The target is the double-stranded RNA-binding (DRBM) domain of ribonuclease 3 from Listeria monocytogenes serotype 4b.

Target sequence: DYKTQLQEIVQRDRDVLIEYDILGETGPAHNKAFDAQVIVNGQVLGKGSGRTKKQAEQSAAQFAINQLTH

The site spans helix, strand and loop residues, and the binder is a 124-residue nanobody. Numbering is sequential along each chain and follows no antibody scheme.

Starting nanobody: EVQLLESGGGEVQPGGSLRLSCAASGFTFSLYALSWYRQAPGKQREWVSTIYKSGFALYAESVKGRFTISRDNAKNTLYLQMSSLRAEDTAVYYCARLAKGIHYSTRPEDYDVWGQGTLVTVKP

Modelled complex:
Amino acid sequence: DYKTQLQEIVQRDRDVLIEYDILGETGPAHNKAFDAQVIVNGQVLGKGSGRTKKQAEQSAAQFAINQLTH
Amino acid sequence: EVQLLESGGGEVQPGGSLRLSCAASGFTFSLYALSWYRQAPGKQREWVSTIYKSGFALYAESVKGRFTISRDNAKNTLYLQMSSLRAEDTAVYYCARLAKGIHYSTRPEDYDVWGQGTLVTVKP
Repeated sequence: DYKTQLQEIVQRDRDVLIEYDILGETGPAHNKAFDAQVIVNGQVLGKGSGRTKKQAEQSAAQFAINQLTH
Repeated sequence: EVQLLESGGGEVQPGGSLRLSCAASGFTFSLYALSWYRQAPGKQREWVSTIYKSGFALYAESVKGRFTISRDNAKNTLYLQMSSLRAEDTAVYYCARLAKGIHYSTRPEDYDVWGQGTLVTVKP
């Protein structure tokens, strides 16, 4: 699970704060997409989208992992 | 021999700008994340900024919006563009290489190569 993986990566700093925000939703009622971002120590590390809020947060976490590892 | 060598320090008036460089040799520069640290006299080393292999950059809150980290992999060089300098920015600035296998850290012990430093003095 990408949210767990990101937490393990960033928590080498013991007091790291990880936050997820739902930025909004888009699309028609039958095909909603949610947008999310992940913030680590006050800085946006990733953004993503998905059909549910949880999926959007996982996408944001995956983006952040890629930024830190690639 | 693995080496990092900083340059570009000097004296500057408040509100001024400087560009620091860090020349890397003896390792494959493009495979590492790199950071700038600074140390004022009598204080602990303070993390300033990290740039990742992708070019993604993170900044300490105290420098966000004023400093820009960048890298030129073709020249094996790390840069720090400093703007709107303040007296509290006076310090010796060091570049450092994040140890392989560590993907995120501001802890100095997670950095395995350090330069000798370059002095930045912002006049009162």

On the target, the site includes Ile9, Val10, Gln67, Leu68 and Thr69 in helices, Val40, Gln43 and Leu45 in strands, and Arg12, Asp13, Val16, Asn41, Gly42 and His70 in loops. The nanobody's CDR2 starts against target Gln43, Leu45 and the C-terminal residues, while CDR3 covers the stretch from Ile9 to Asp13 and reaches Leu68 and Thr69. All structures and binding outcomes here come from computation, not measurement. Each step mutates the current lead, the best design so far, and is compared with it.

## Step 1: Y104P

Y104P in CDR3 is strongly disfavored by the calculation. Binder Tyr104 lies against target Ile9, Val10, Asp13 and Leu68, whereas the proline variant cannot be placed reliably. Proline removes the aromatic ring from a largely hydrophobic patch and restricts the backbone, and either effect could be responsible.

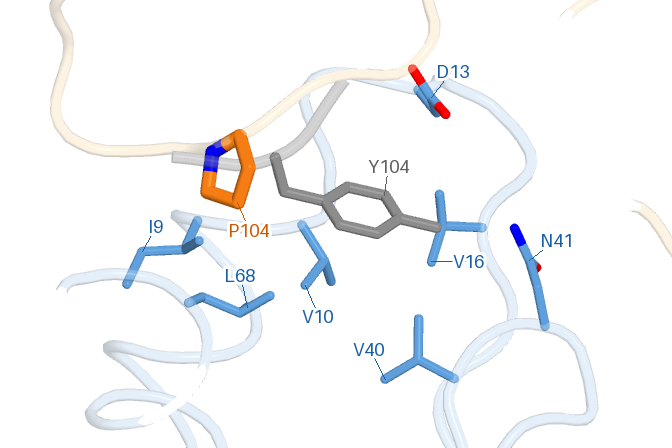
Y104P laid onto the earlier pose, with the old side chain in gray, the new one in orange and target residues, including Ile9, Val10 and Leu68, in blue. Each close-up shows one of several predicted models, with close polar atoms joined by dashes; a bond that most other predictions lack is treated as absent in the text.

## Step 2: I102K

Predicted binding is reduced by I102K in CDR3. Binder Ile102 rests against target Arg12, and with lysine the model gives no dependable arrangement of the complex. A positive charge beside arginine is plausibly a poor substitute for nonpolar contact.

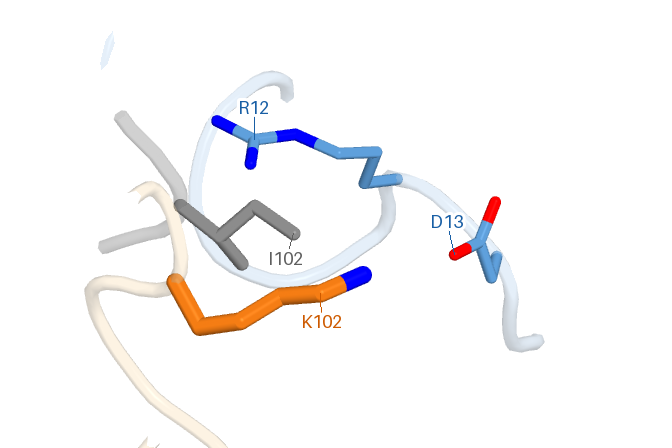
I102K beside target Arg12 and Asp13.

## Step 3: I102L

I102L scores below the current lead. Unlike isoleucine, the leucine keeps no consistent contact with target Arg12, and binder Tyr104 loses touch with target Asp13. Since the two side chains are isomers, the position of the branch appears to matter here.

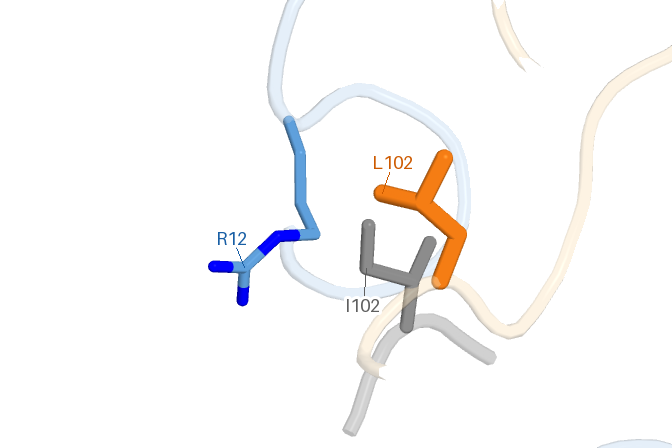
I102L beside target Arg12.

## Step 4: D110E

D110E in CDR3 is predicted to destabilize the complex. Glutamate retains the salt bridge that binder Asp110 forms with target Arg12, but the contact between binder Tyr104 and target Asp13 disappears. Accommodating the extra methylene may shift the loop.

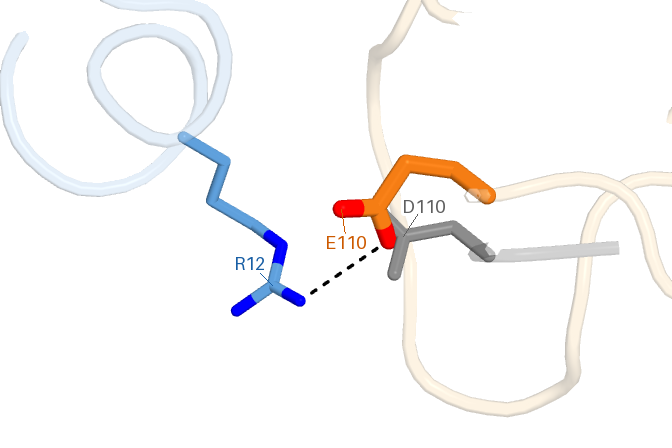
D110E with target Arg12.

## Step 5: H103L

With H103L in CDR3, predicted binding is essentially unchanged, and histidine is kept. Leucine preserves the contact with target Thr69 and also reaches Ile9, while binder Arg107 loses its hydrogen bond to the backbone of target Arg12. The gain and the loss may offset each other.

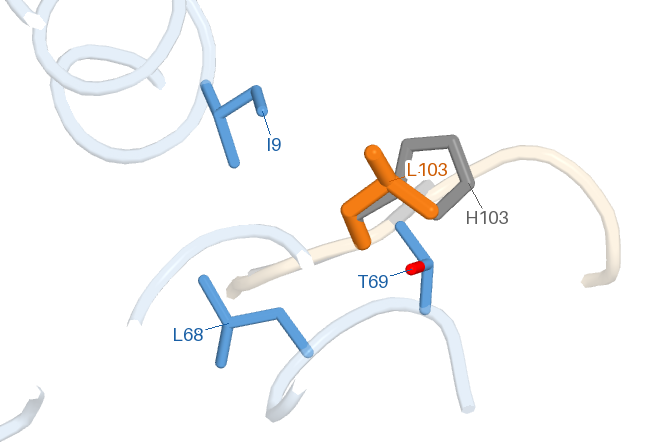
H103L among target Ile9, Leu68 and Thr69.

## Step 6: Y104R

Y104R is expected to hurt substantially. The tyrosine's contacts with target Ile9, Val10, Asp13 and Leu68 give way to an uncertain binding mode. A charged guanidinium group is probably costly to bury among these mostly aliphatic residues, even with Asp13 nearby.

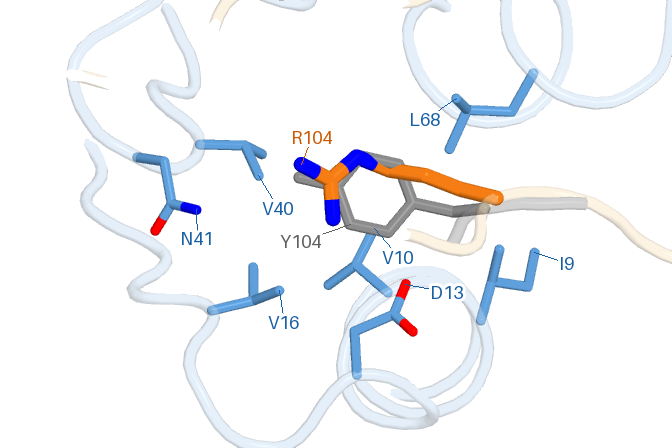
Y104R with target residues including Val10, Asp13 and Leu68.

## Step 7: Y104F

The calculation disfavors Y104F. The ring still meets target Val10 and Leu68, but touches Val40 in place of Ile9 and Asp13, and binder Thr106 loses its hydrogen bonds to target Asp13. The penalty is smaller than for proline or arginine, suggesting that the ring supplies part of the fit and the hydroxyl also contributes.

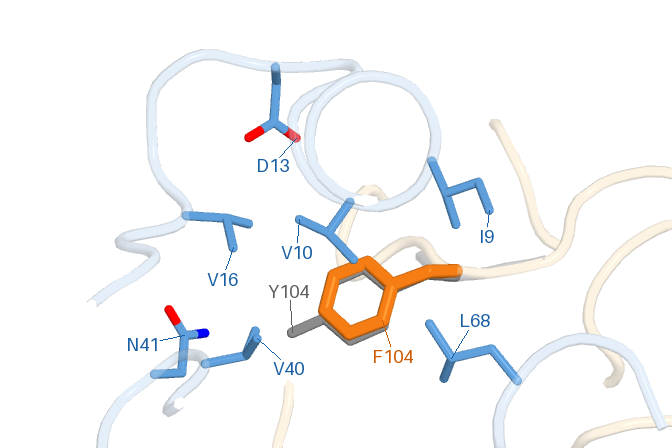
Y104F with target residues including Val10, Val40 and Leu68.

## Step 8: T106M

T106M in CDR3 improves predicted binding and becomes the current lead. Binder Thr106 touches target Asp13 and hydrogen-bonds to it through both backbone and side chain, whereas methionine has no persistent partner on the target. Also lost are the contact of binder Tyr104 with target Asp13 and the hydrogen bond from binder Arg107 to the target Arg12 backbone. These losses do not explain the improvement.

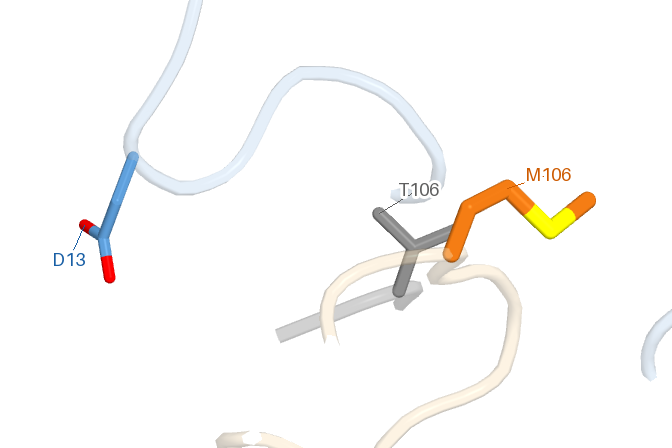
T106M near target Asp13.

## Step 9: Y104L

Y104L scores far below the current lead. In the T106M background, binder Tyr104 sits against target Val10, Val40 and Leu68 and hydrogen-bonds to Asn41. The leucine variant has no well-defined placement. Hydrophobicity alone seems insufficient, since leucine lacks the reach, flat face and hydroxyl of tyrosine.

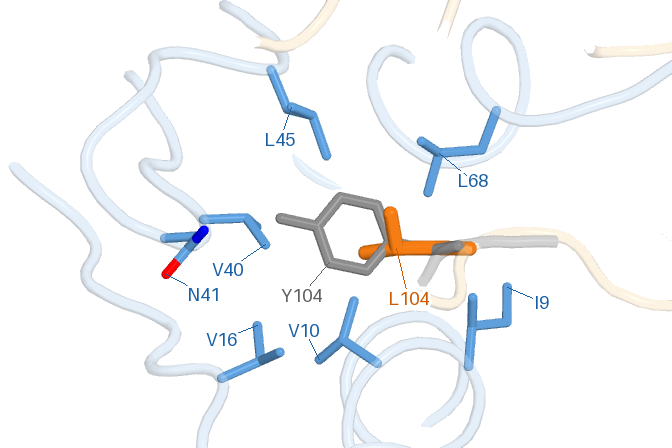
Y104L with target residues including Val10, Val40, Asn41 and Leu68.

## Step 10: R107K

R107K in CDR3 is expected neither to help nor to hurt, and is not adopted. Binder Arg107 lies near the like charges of target Arg12 and Arg14, touching the latter. Lysine instead forms a salt bridge with target Asp13, and binder His103 gains contact with target Ile9. The new ion pair may earn little because exposed charges are already well solvated.

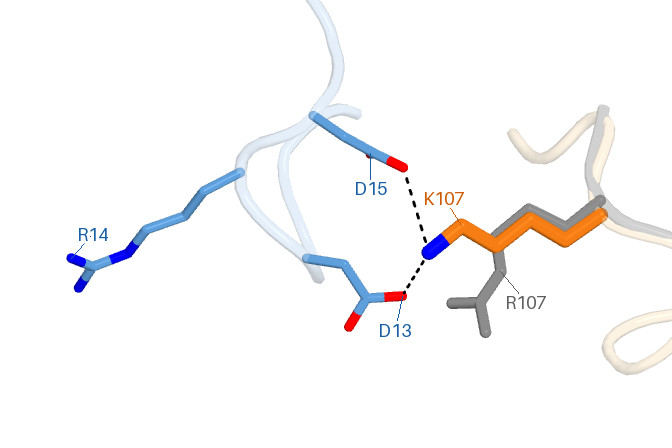
R107K beside target Asp13, Arg14 and Asp15.

## Step 11: Y104W

Predicted binding falls sharply with Y104W. Where tyrosine fits against target Val10, Val40 and Leu68 and bonds to Asn41, tryptophan leaves the modelled complex poorly determined. The indole may be too broad for this patch, so aromatic character alone does not appear to suffice either.

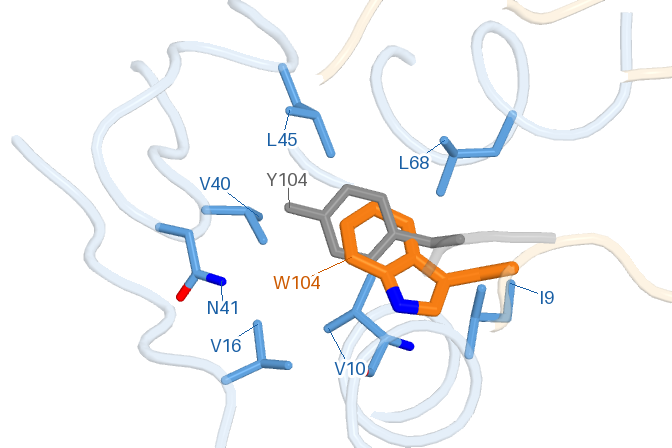
Y104W with target residues including Val10, Val40, Asn41 and Leu68.

## Step 12: K53P

K53P in CDR2 is favored by the calculation and joins T106M in the current lead. Proline lies against target His70, as lysine does, and binder His103 gains contact with target Leu68. The proline ring may hold CDR2 in a suitable conformation, although removal of the positive charge could also contribute.

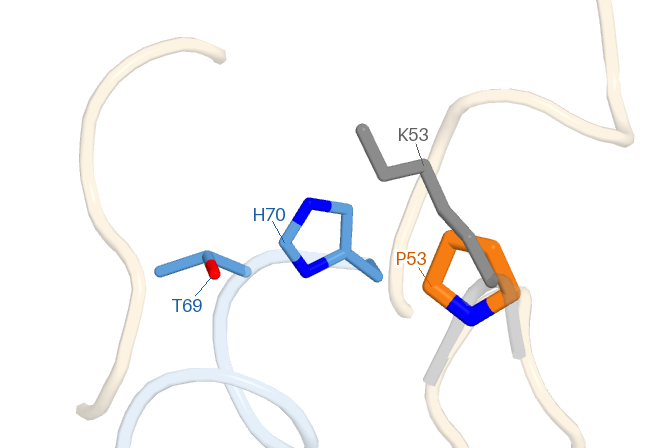
K53P beside target Thr69 and His70.

## Step 13: D110S

D110S scores about level with the current lead, so aspartate stays. The salt bridge to target Arg12 is lost, and serine only grazes Asp13. Meanwhile, binder Ser105 and the backbone of binder Met106 gain hydrogen bonds to target Asp13, and binder Arg107 is no longer close to target Arg12. These adjustments plausibly compensate for the missing ion pair.

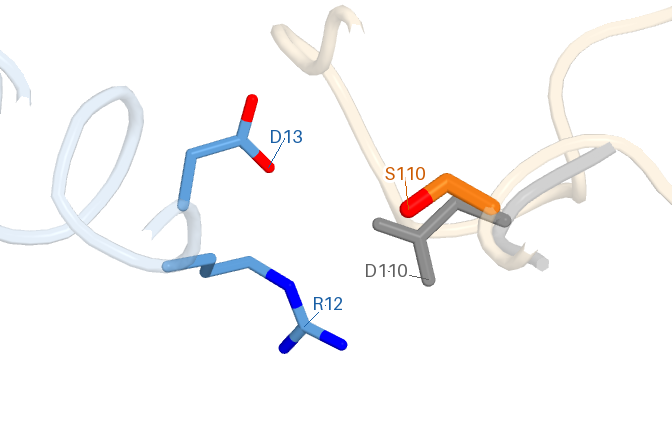
D110S with target Arg12 and Asp13.

## Step 14: I102R

I102R is predicted to destabilize the complex. The isoleucine's contact with target Arg12 becomes a close approach of positive charges. Binder Asp110 also loses its salt bridge to that arginine, although binder Arg107 no longer crowds it. Together with I102K, this argues against a cation at position 102.

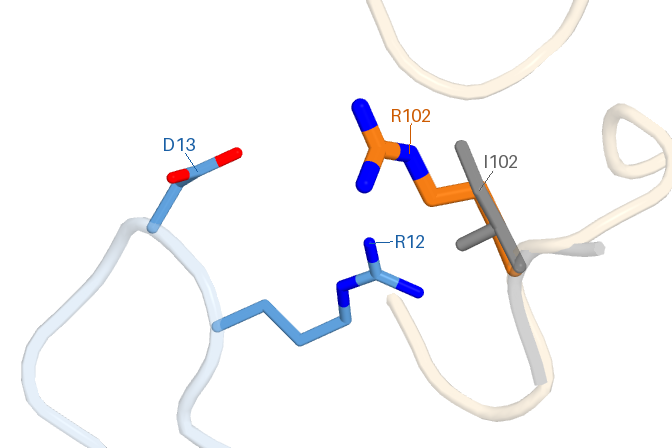
I102R beside target Arg12 and Asp13.

## Step 15: L58E

L58E in CDR2 greatly reduces predicted binding. Binder Leu58 covers target Gln43 and Leu45, but the glutamate variant cannot be positioned with confidence. A carboxylate on this uncharged strand surface would probably shed water without finding a countercharge.

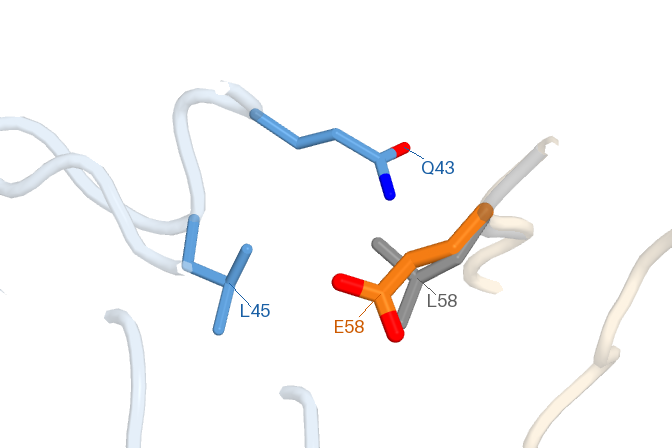
L58E laid onto the earlier pose, with target Gln43 and Leu45.

## Step 16: L58T

L58T is expected to hurt. Threonine keeps the contact with target Gln43 but not Leu45, and binder His103 separates from target Leu68. A new hydrogen bond from binder Ser54 to the backbone of target Gln67 apparently fails to make up for the shorter, more polar side chain.

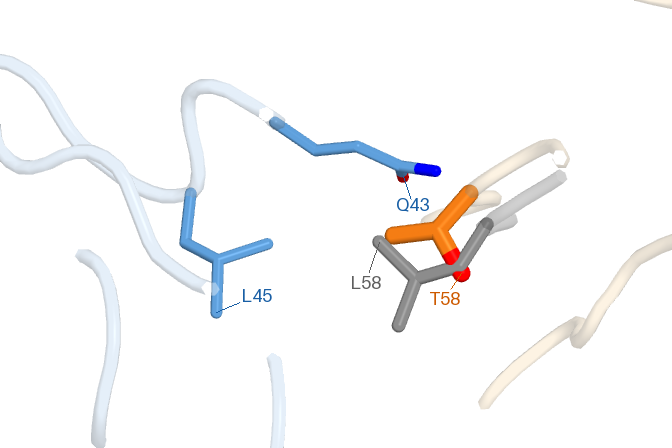
L58T with target Gln43 and Leu45.

## Step 17: R107K

R107K, now in the K53P/T106M background, again leaves predicted binding about the same and is not retained. Here the arginine lies near target Arg12 and against Asp13, while lysine makes only a glancing contact with Asp13. The calculation thus shows no clear preference between these cations in either background.

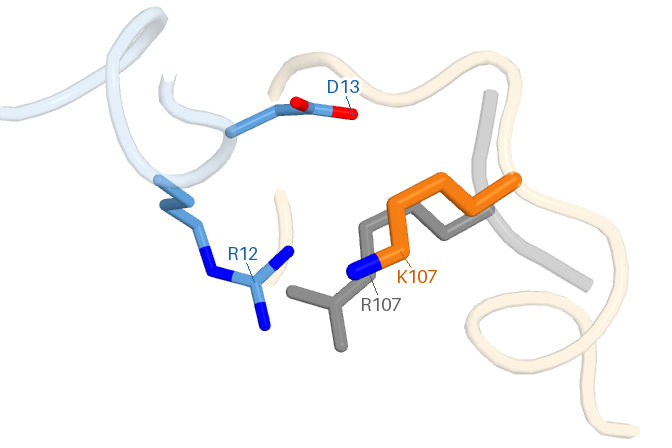
R107K beside target Arg12 and Asp13.

## Step 18: L58Y

L58Y is disfavored by the calculation. Tyrosine touches target Gln43 and Leu45 just as leucine does, so the contacts do not account for the difference. A compact aliphatic side chain may simply match this surface better than a long, flat one.

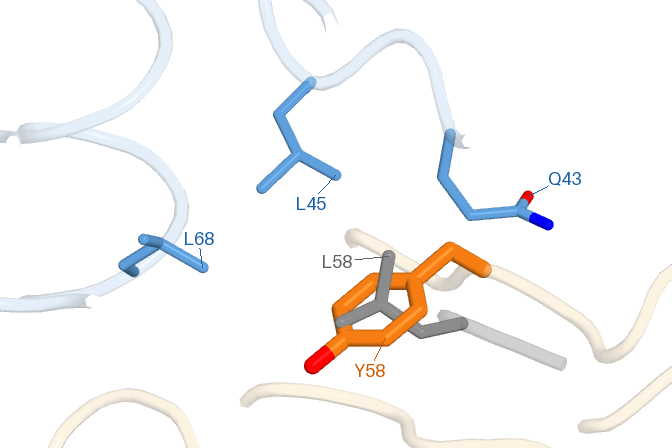
L58Y with target Gln43 and Leu45.

## Step 19: F56L

F56L in CDR2 is predicted to stabilize the complex and is carried forward. Binder Phe56 touches target Leu45 and Gln67, while leucine retains only Gln67. Binder Ser54 now rests against target Gln67 and hydrogen-bonds to its backbone, and binder Tyr104 loses contact with target Leu68. The smaller side chain may let CDR2 settle closer to the end of the helix.

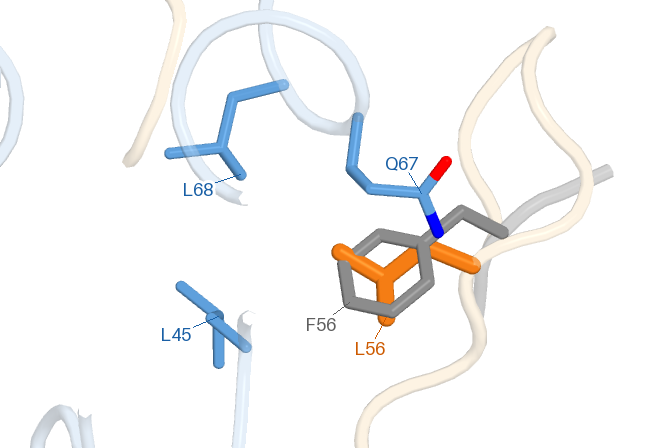
F56L among target Leu45, Gln67 and Leu68.

## The final design and the target's preferences

The best design overall is K53P/F56L/T106M, which scores far above the starting nanobody and has a confidently predicted interface.

Final nanobody: EVQLLESGGGEVQPGGSLRLSCAASGFTFSLYALSWYRQAPGKQREWVSTIYPSGLALYAESVKGRFTISRDNAKNTLYLQMSSLRAEDTAVYYCARLAKGIHYSMRPEDYDVWGQGTLVTVKP

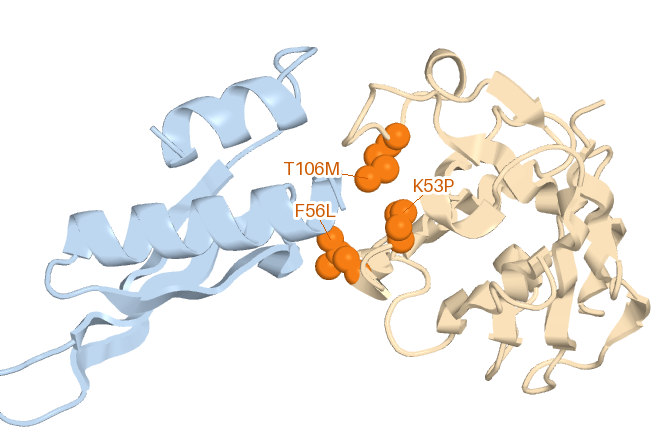
The final complex, with the target in pale blue, the binder in pale orange and the K53P/F56L/T106M side chains as orange spheres.

Among the binder positions varied, 104, 58 and 102 appear to carry the interface. The predictions favor tyrosine at 104, which ends up against target Val10, Val16 and Val40. Phenylalanine is disfavored there, and proline, arginine, leucine and tryptophan much more so. At 58, beside target Gln43, they favor leucine over threonine, tyrosine and especially glutamate. At 102, against target Arg12, they favor isoleucine over both its isomer leucine and the cationic residues.

Near the target's C terminus, the predictions favor proline at binder position 53, against target His70, and leucine at 56, against target Gln67. Hydrogen bonds from binder Ser54 to the backbones of target Gln67 and His70, and from the backbone of binder Tyr59 to target Gln43, support this side of the model, as does binder Tyr52 on target Leu68. None of these three binder residues is tested by mutation.

Around the target's charged loop, methionine is favored over threonine at binder position 106, for reasons the contacts leave open. Other CDR3 positions allow some latitude: histidine or leucine at 103, arginine or lysine at 107, and aspartate or serine, though not glutamate, at 110. Overall, the predictions favor closely fitting, uncharged side chains at the main contacts, and they disfavor charge on the hydrophobic patches, a cation at 102 and extra bulk at 56, 58 or 104.